The target was a rubrerythrin diiron-binding domain-containing protein.

Target sequence: MADQFNALEVLTMAIQIEQNGQEFYREASAAVDDAQVSTLLADLAKWEHGHESLFAAMKDELSEEEASGTAIDPYGESGMYLSVMADDHVFRQKTGGTPSEMVRGKSTDEIIDLAIRFEKDSLLFFLGLERLVTPRLGKERVYTVIDEEIGHISYLERQRNRLRG

Starting minibinder sequence: QNLSEYDLALLRELARHAKRRGYDDPRLRKRLRQVYRPFADDDDDDDDDEGAFEEFLEMLREYARR

Co-folded model of the target and the binder:
Amino acid sequence: MADQFNALEVLTMAIQIEQNGQEFYREASAAVDDAQVSTLLADLAKWEHGHESLFAAMKDELSEEEASGTAIDPYGESGMYLSVMADDHVFRQKTGGTPSEMVRGKSTDEIIDLAIRFEKDSLLFFLGLERLVTPRLGKERVYTVIDEEIGHISYLERQRNRLRG
Amino acid sequence: QNLSEYDLALLRELARHAKRRGYDDPRLRKRLRQVYRPFADDDDDDDDDEGAFEEFLEMLREYARR
């Protein structure tokens, strides 16, 4: 089984991941009853918008060769995980529902756990994306997103620890 | 400790990224320091935290070799 990805497809999926994340975080921010968590989730929505814009710019900068090229095994050992995440669209995994449906009826603790899982899914995807980005497109933009996604996990875990589960 | 198979996969990919980018990259080190131990935040100015962080980095190096 050959997992073939091109930069156009992967950047298009990255944009969709960030759009789904923005919607999830807006809905989650409105749904939680803790003010610190609500504020963090709203800020996360804004940061995801910045990432969407960054990936959109990278997509627009693709050469025709890069956009049509096929990379053999661009994700290496993690390809199976990324294929599953791409099929399920991060921030929609397992439910297939809208972001509003994913937060409905959940406690603040459950929403934080879901957010952490989605941030980890995104991080795995972007670590694979980094291997597809050429020096011409600039790995530093992908590094910035990766660094921020690691930070997002840390911020969410601190809130979970503060609430004690 | 009881890390899931998913969390282990994430740690391996993060470790490989760190190897490609460089363990001395100051932006990456800052973020890794933020996540390596949630309870280390109780004592931010403690010099003992540097030793614990370096052990975390050695763990990542081990994961990258697997």

All structures and binding effects described here were predicted by computation, and none was measured.

## Variant 1: E13D + R20L

Both mutations lay in the binder's first helix. E13 had rested against target S78 and L124, while R20 formed a salt bridge with target E130 and lay against the like-charged R131.

Computed binding fell sharply, and the starting design remained the running best. No reliable bound arrangement emerged. Aspartate has less reach than glutamate and leucine cannot pair with an acid, so either mutation could have been responsible.

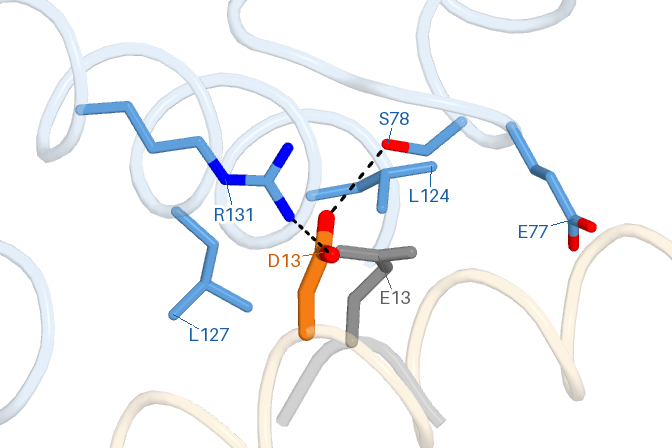
E13D is shown near target S78 and L124, with the old side chain gray, the new one orange and target residues blue. Each close-up shows one of several predicted models, with close polar atoms joined by dashes; some don't hold up in repeat predictions, and the text doesn't count them.

## Variant 2: R12F + H17Y + A52E

H17, in helix 1, had nestled against target L127, Y143 and I146. Neither binder R12 in the same helix nor A52 in helix 3 had a lasting contact with the target.

This combination lowered computed binding and was dropped. Y17 kept the histidine's partners and added target E130, but binder E13 lost target S78, and binder Q34 lost its backbone hydrogen bond to target S154. Those losses may have contributed, though no single mutation could be blamed.

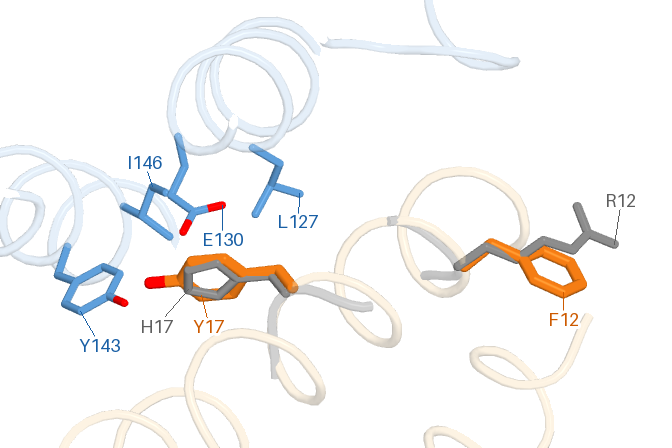
H17Y and R12F are shown with target L127, E130, Y143 and I146.

## Variant 3: E13A + Y23R + R29Y

Of these binder residues, only E13 had steadily touched the target, at S78 and L124. Y23 lay in a loop and R29 in helix 2.

Computed binding went far down, leaving the running best unchanged. The binder could not be placed with confidence. A second setback involving a shortened E13 suggested that its length mattered, although other mutations accompanied it both times.

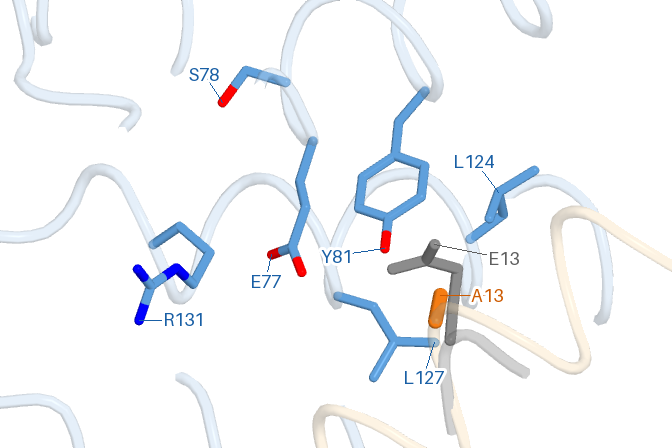
E13A is shown with target S78, Y81, L124 and L127.

## Variant 4: D7E + R20L + R31L

In helix 1, D7 and R20 had formed salt bridges with target K120 and E130, respectively. R31, in helix 2, lay along target D147, I150 and G151, hydrogen bonding to the D147 backbone and to Y155.

A steep drop in computed binding ruled this variant out. With no dependable model of the complex, the cause was uncertain, but removal of the R20 salt bridge was a suspect shared with variant 1.

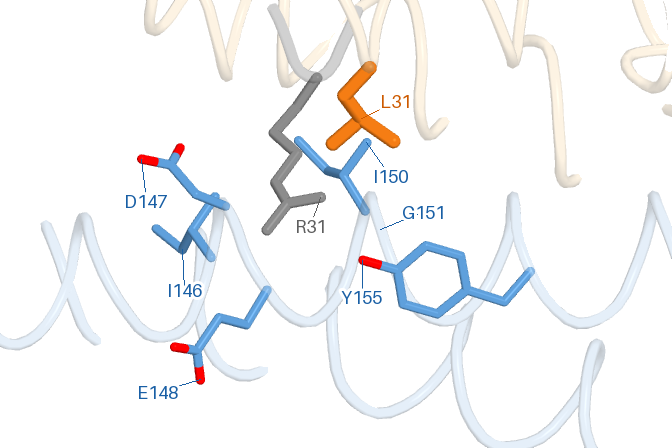
R31L is overlaid on the earlier design's pose beside target D147, I150, G151 and Y155.

## Variant 5: H17Y + P38I

H17 had contacted target L127, Y143 and I146, whereas P38, in helix 2, only grazed target E157.

Computed binding went up, and this variant became the running best. Y17 again added target E130, I38 settled against target I153 and S154, and binder F39 reached target K120, although binder R31 lost its hydrogen bonds. Replacing proline plausibly steadied the helix while supplying a larger nonpolar surface. Neither mutation was tested alone, so their shares of the gain remained unknown.

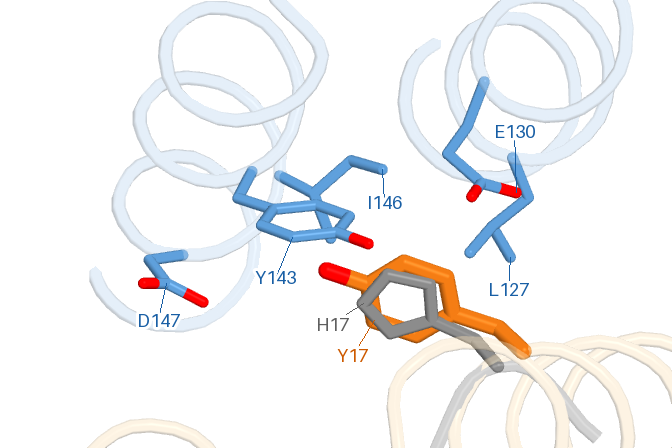
H17Y is shown among target L127, E130, Y143 and I146.

## Variant 6: E13A + Q34H + V35L

In the new running best, E13 touched target Y75 and L124, while Q34 and V35, in helix 2, both leaned on target I150.

Computed binding went down, and the mutations were discarded. All three new side chains merely brushed the target. Alanine was probably too short, and histidine and leucine may have fitted the surface around target I150 less closely.

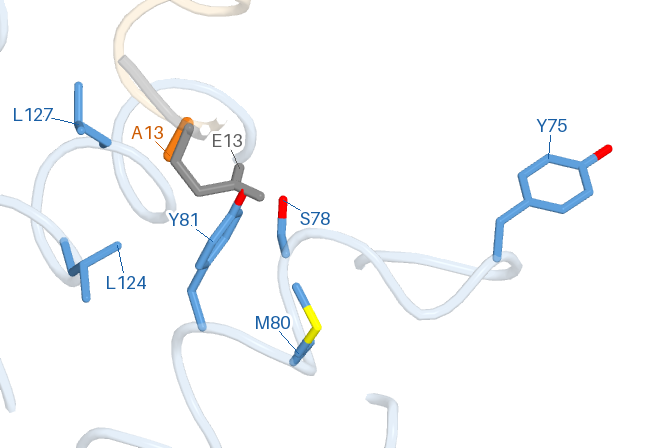
E13A is shown with target Y75, Y81, L124 and L127.

## Variant 7: I38L + D42E

I38 had lain against target I153 and S154. The binder's loop residue D42 had no persistent target partner.

Computed binding stayed about level, so the running best stood. L38 kept target I153 and exchanged S154 for E157, while E42 remained unengaged. Position 38 appeared to accept a differently branched nonpolar side chain.

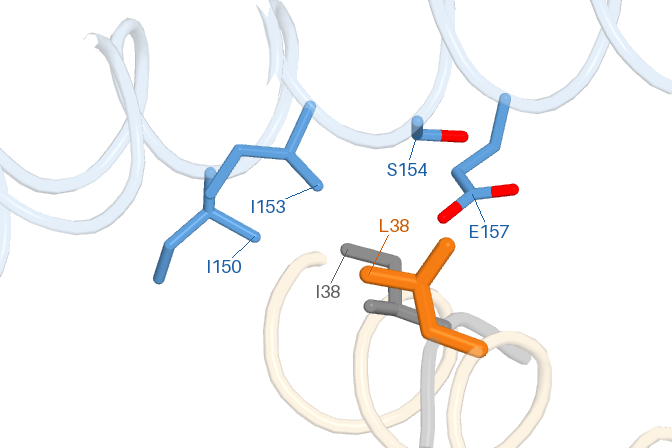
I38L is shown beside target I153, S154 and E157.

## Variant 8: R21Q + R31I + D42L

R21, in helix 1, had rested on target Y143 and formed a salt bridge with target D147. Binder R31 also touched D147, while D42 had no steady contact.

Computed binding dropped steeply, and nothing was carried forward. No convincing complex was predicted. Removing both arginines beside an acidic target residue probably cost electrostatic attraction, though the individual effects were not separated.

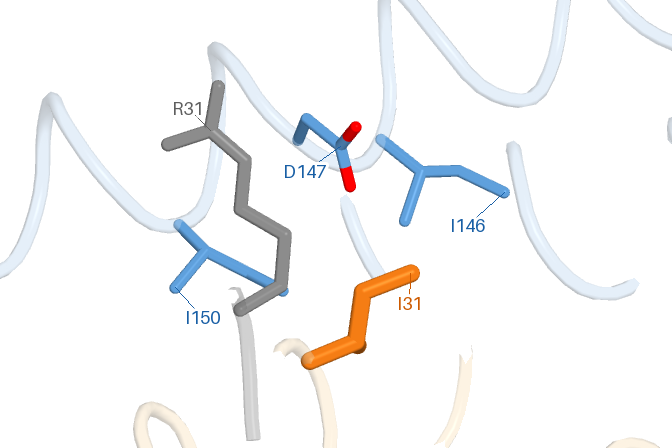
R31I is shown with target I146, D147 and I150.

## Variant 9: L14I + I38M

L14, in helix 1, had fitted against target L123 and L127, and I38 against target I153 and S154.

There was little change in computed binding, and the running best was retained. I14 only skimmed the two leucines, while M38 lay against target I150 and I153. Either both nonpolar exchanges were tolerated or their effects offset one another.

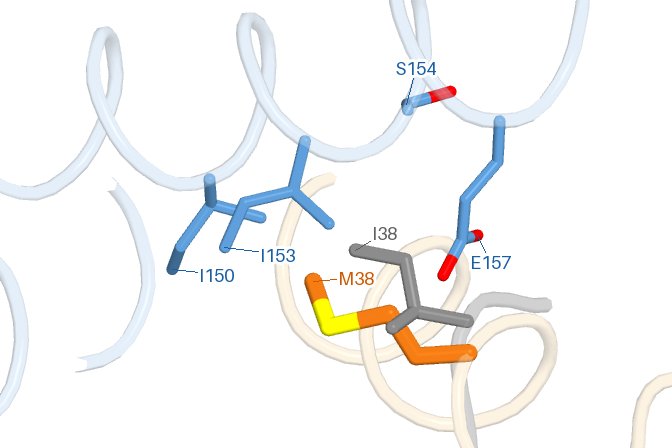
I38M is shown near target I150, I153 and S154.

## Variant 10: D7E + R16A + R20E

D7 had paired with target K120, and R20 with target E130. R16, also in helix 1, had no regular target partner in the running best.

These mutations sent computed binding far down and were not kept. The binder's position became uncertain. Reversing the charge at position 20 would set an acid against target E130, a likely source of repulsion despite the nearby target R131.

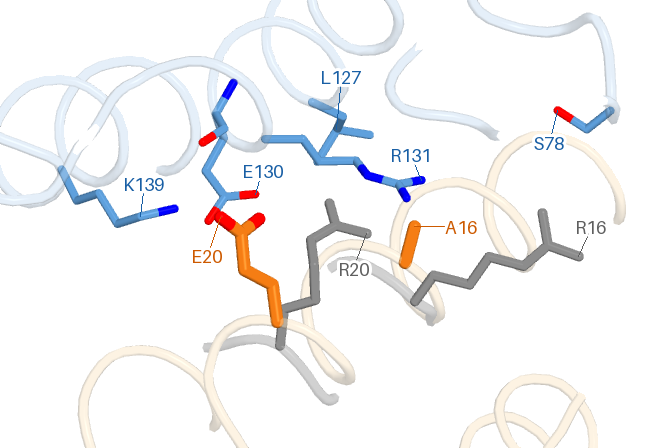
R20E and R16A are overlaid on the earlier design's pose with target S78, L127, E130 and R131.

## Variant 11: Y6F + A9L + Y63E

Y6, in helix 1, had lain against target K120, hydrogen bonding to its backbone and to both the backbone and side chain of target D121. One turn along, A9 scarcely reached target M80. Y63, in helix 3, made no steady target contact.

Computed binding rose, making this the running best. F6 gave up the hydrogen bonds but fitted among target Y81, K120, D121 and L124. L9 reached target S78 and L124, and binder R12 gained a salt bridge with target E77, while binder F39 lost target K120. Better nonpolar coverage around L124 was a likely reason, although credit belonged to the three mutations together.

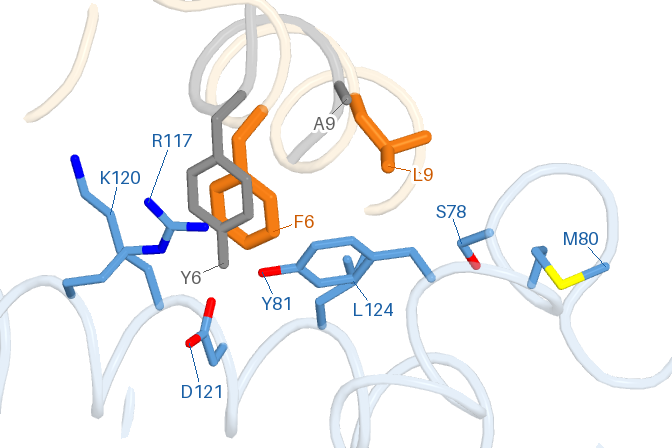
Y6F and A9L are shown with target S78, Y81, K120, D121 and L124.

## Variant 12: E13A + Y23R

E13 now touched target L124 and sat close to the like-charged E77. Binder Y23 still had no lasting target contact.

The result was a large fall in computed binding, and the running best held. A13 contacted target Y81 and L127, but binder F6 lost Y81, and the salt bridges from binder R12 and R27 to target E77 and E140 disappeared. Such scattered losses suggested a shift in the binder's seating, which either mutation might have caused.

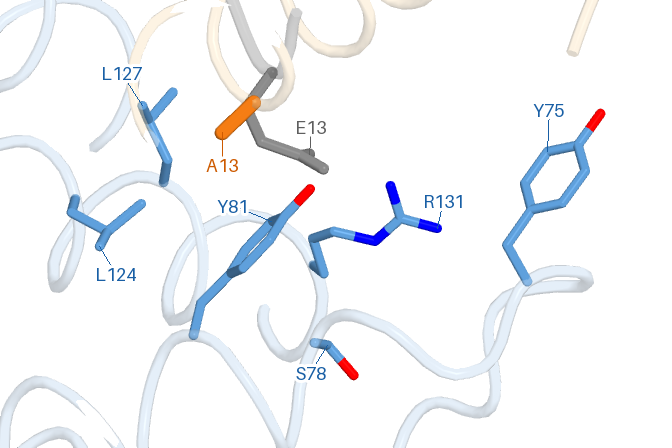
E13A is shown near target Y81, L124 and L127.

## Variant 13: L9M + R21A

L9 had covered target S78 and L124, while R21 engaged target Y143 and D147.

Computed binding plunged, and the variant was set aside. No bound arrangement could be trusted. As in variant 8, losing the charge and long side chain of R21 offered a plausible explanation, though methionine at position 9 might also have contributed.

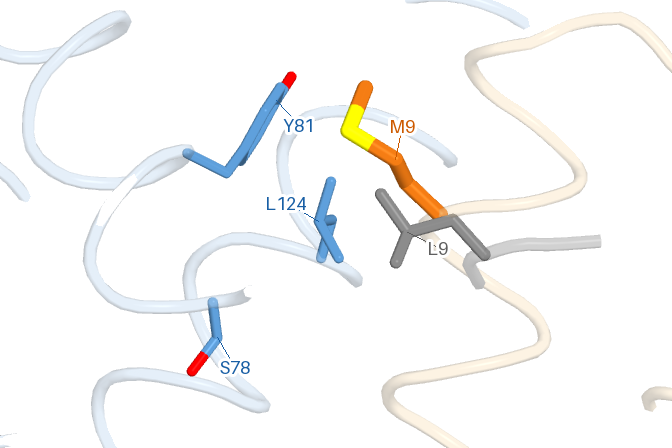
L9M is shown with target S78, Y81 and L124.

## Variant 14: F6Y + R16K + R31M

F6 had sat among target Y81, K120, D121 and L124, and R16 now formed a salt bridge with target E77. R31 touched target D147 and I150 and hydrogen bonded to the D147 backbone.

Computed binding hardly moved, and the running best stayed. Y6 regained its hydrogen bonds, K16 only grazed target E77, and binder R12 lost its bridge to that residue. M31 still lay against target D147 and I150, suggesting that a long, flexible side chain could serve there without a charge.

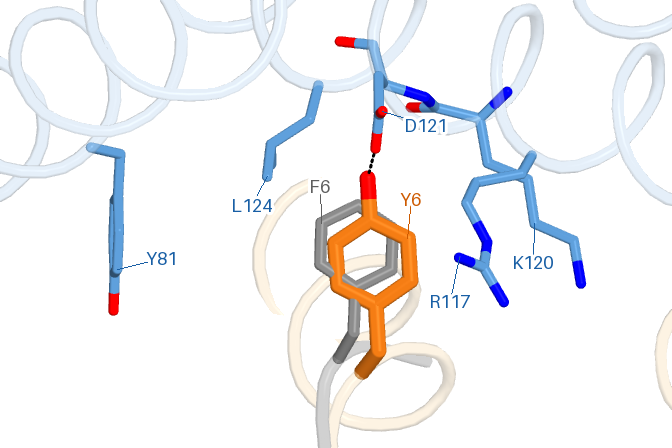
F6Y is shown among target Y81, K120, D121 and L124.

## Variant 15: Q34H + L57F

Q34 had rested on target I150 and S154. L57, in helix 3, had no steady target partner.

Computed binding went down by a wide margin, so neither mutation was kept. H34 made only glancing contact with target I150, and binder R16 and R37 approached the like-charged target R131 and R158. Histidine again seemed a poor fit, although the bulkier F57 could also have disturbed the binder's fold.

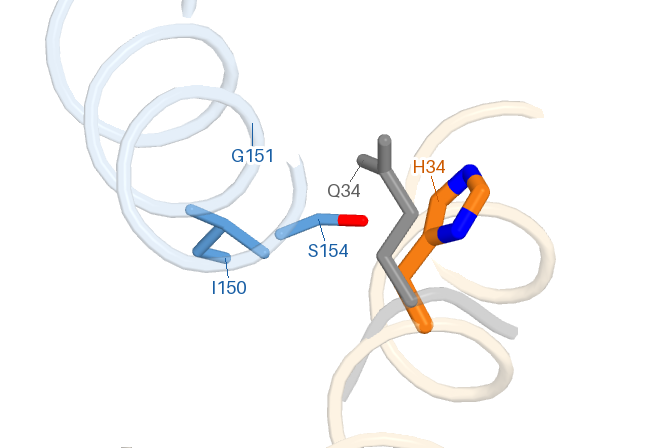
Q34H is shown beside target I150, G151 and S154.

## Variant 16: F6Y + F56L

F6 had contacted target Y81, K120, D121 and L124, whereas F56, in helix 3, made no sustained target contact.

Computed binding declined, leaving the running best in place. Y6 recovered its hydrogen bonds, and binder R37 moved near target R158. The contacts did not clearly explain the decline. Since tyrosine had been tolerated in variant 14, an indirect effect of F56L on the fold was plausible.

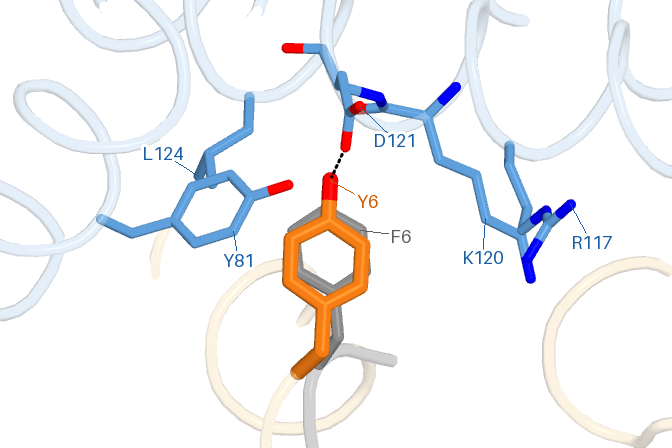
F6Y is shown with target Y81, R117, K120, D121 and L124.

## The overall best and the target's preferences

Variant 11 was the overall best, carrying H17Y + P38I + Y6F + A9L + Y63E. Its computed binding was far above that of the starting design, and its interface was predicted with confidence.

Final sequence: QNLSEFDLLLLRELARYAKRRGYDDPRLRKRLRQVYRIFADDDDDDDDDEGAFEEFLEMLREEARR

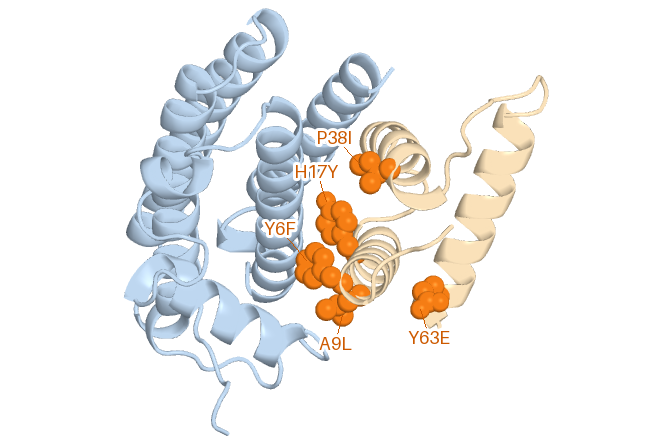
The final complex is shown with the target pale blue, the binder pale orange and the side chains that differ from the start as orange spheres.

The predictions favored a binder that covered the target's nonpolar surface with two helices. On the first, aromatic residues at 6 and 17 and leucines at 9, 10 and 14 met target Y81, L123, L124, L127, Y143 and I146. On the second, Q34 and V35 met target I150, while isoleucine, leucine or methionine at 38 suited target I153. Arginine or methionine served at binder position 31.

The favored design surrounded these contacts with complementary charges: binder D7 with target K120, and binder arginines 12 and 16 with target E77, 20 with E130, 21 with D147, and 27 with E140. Although mutations were always tested in combination, the predictions consistently favored keeping binder R20 and R21, and avoiding both a shorter side chain than glutamate at 13 and histidine at 34.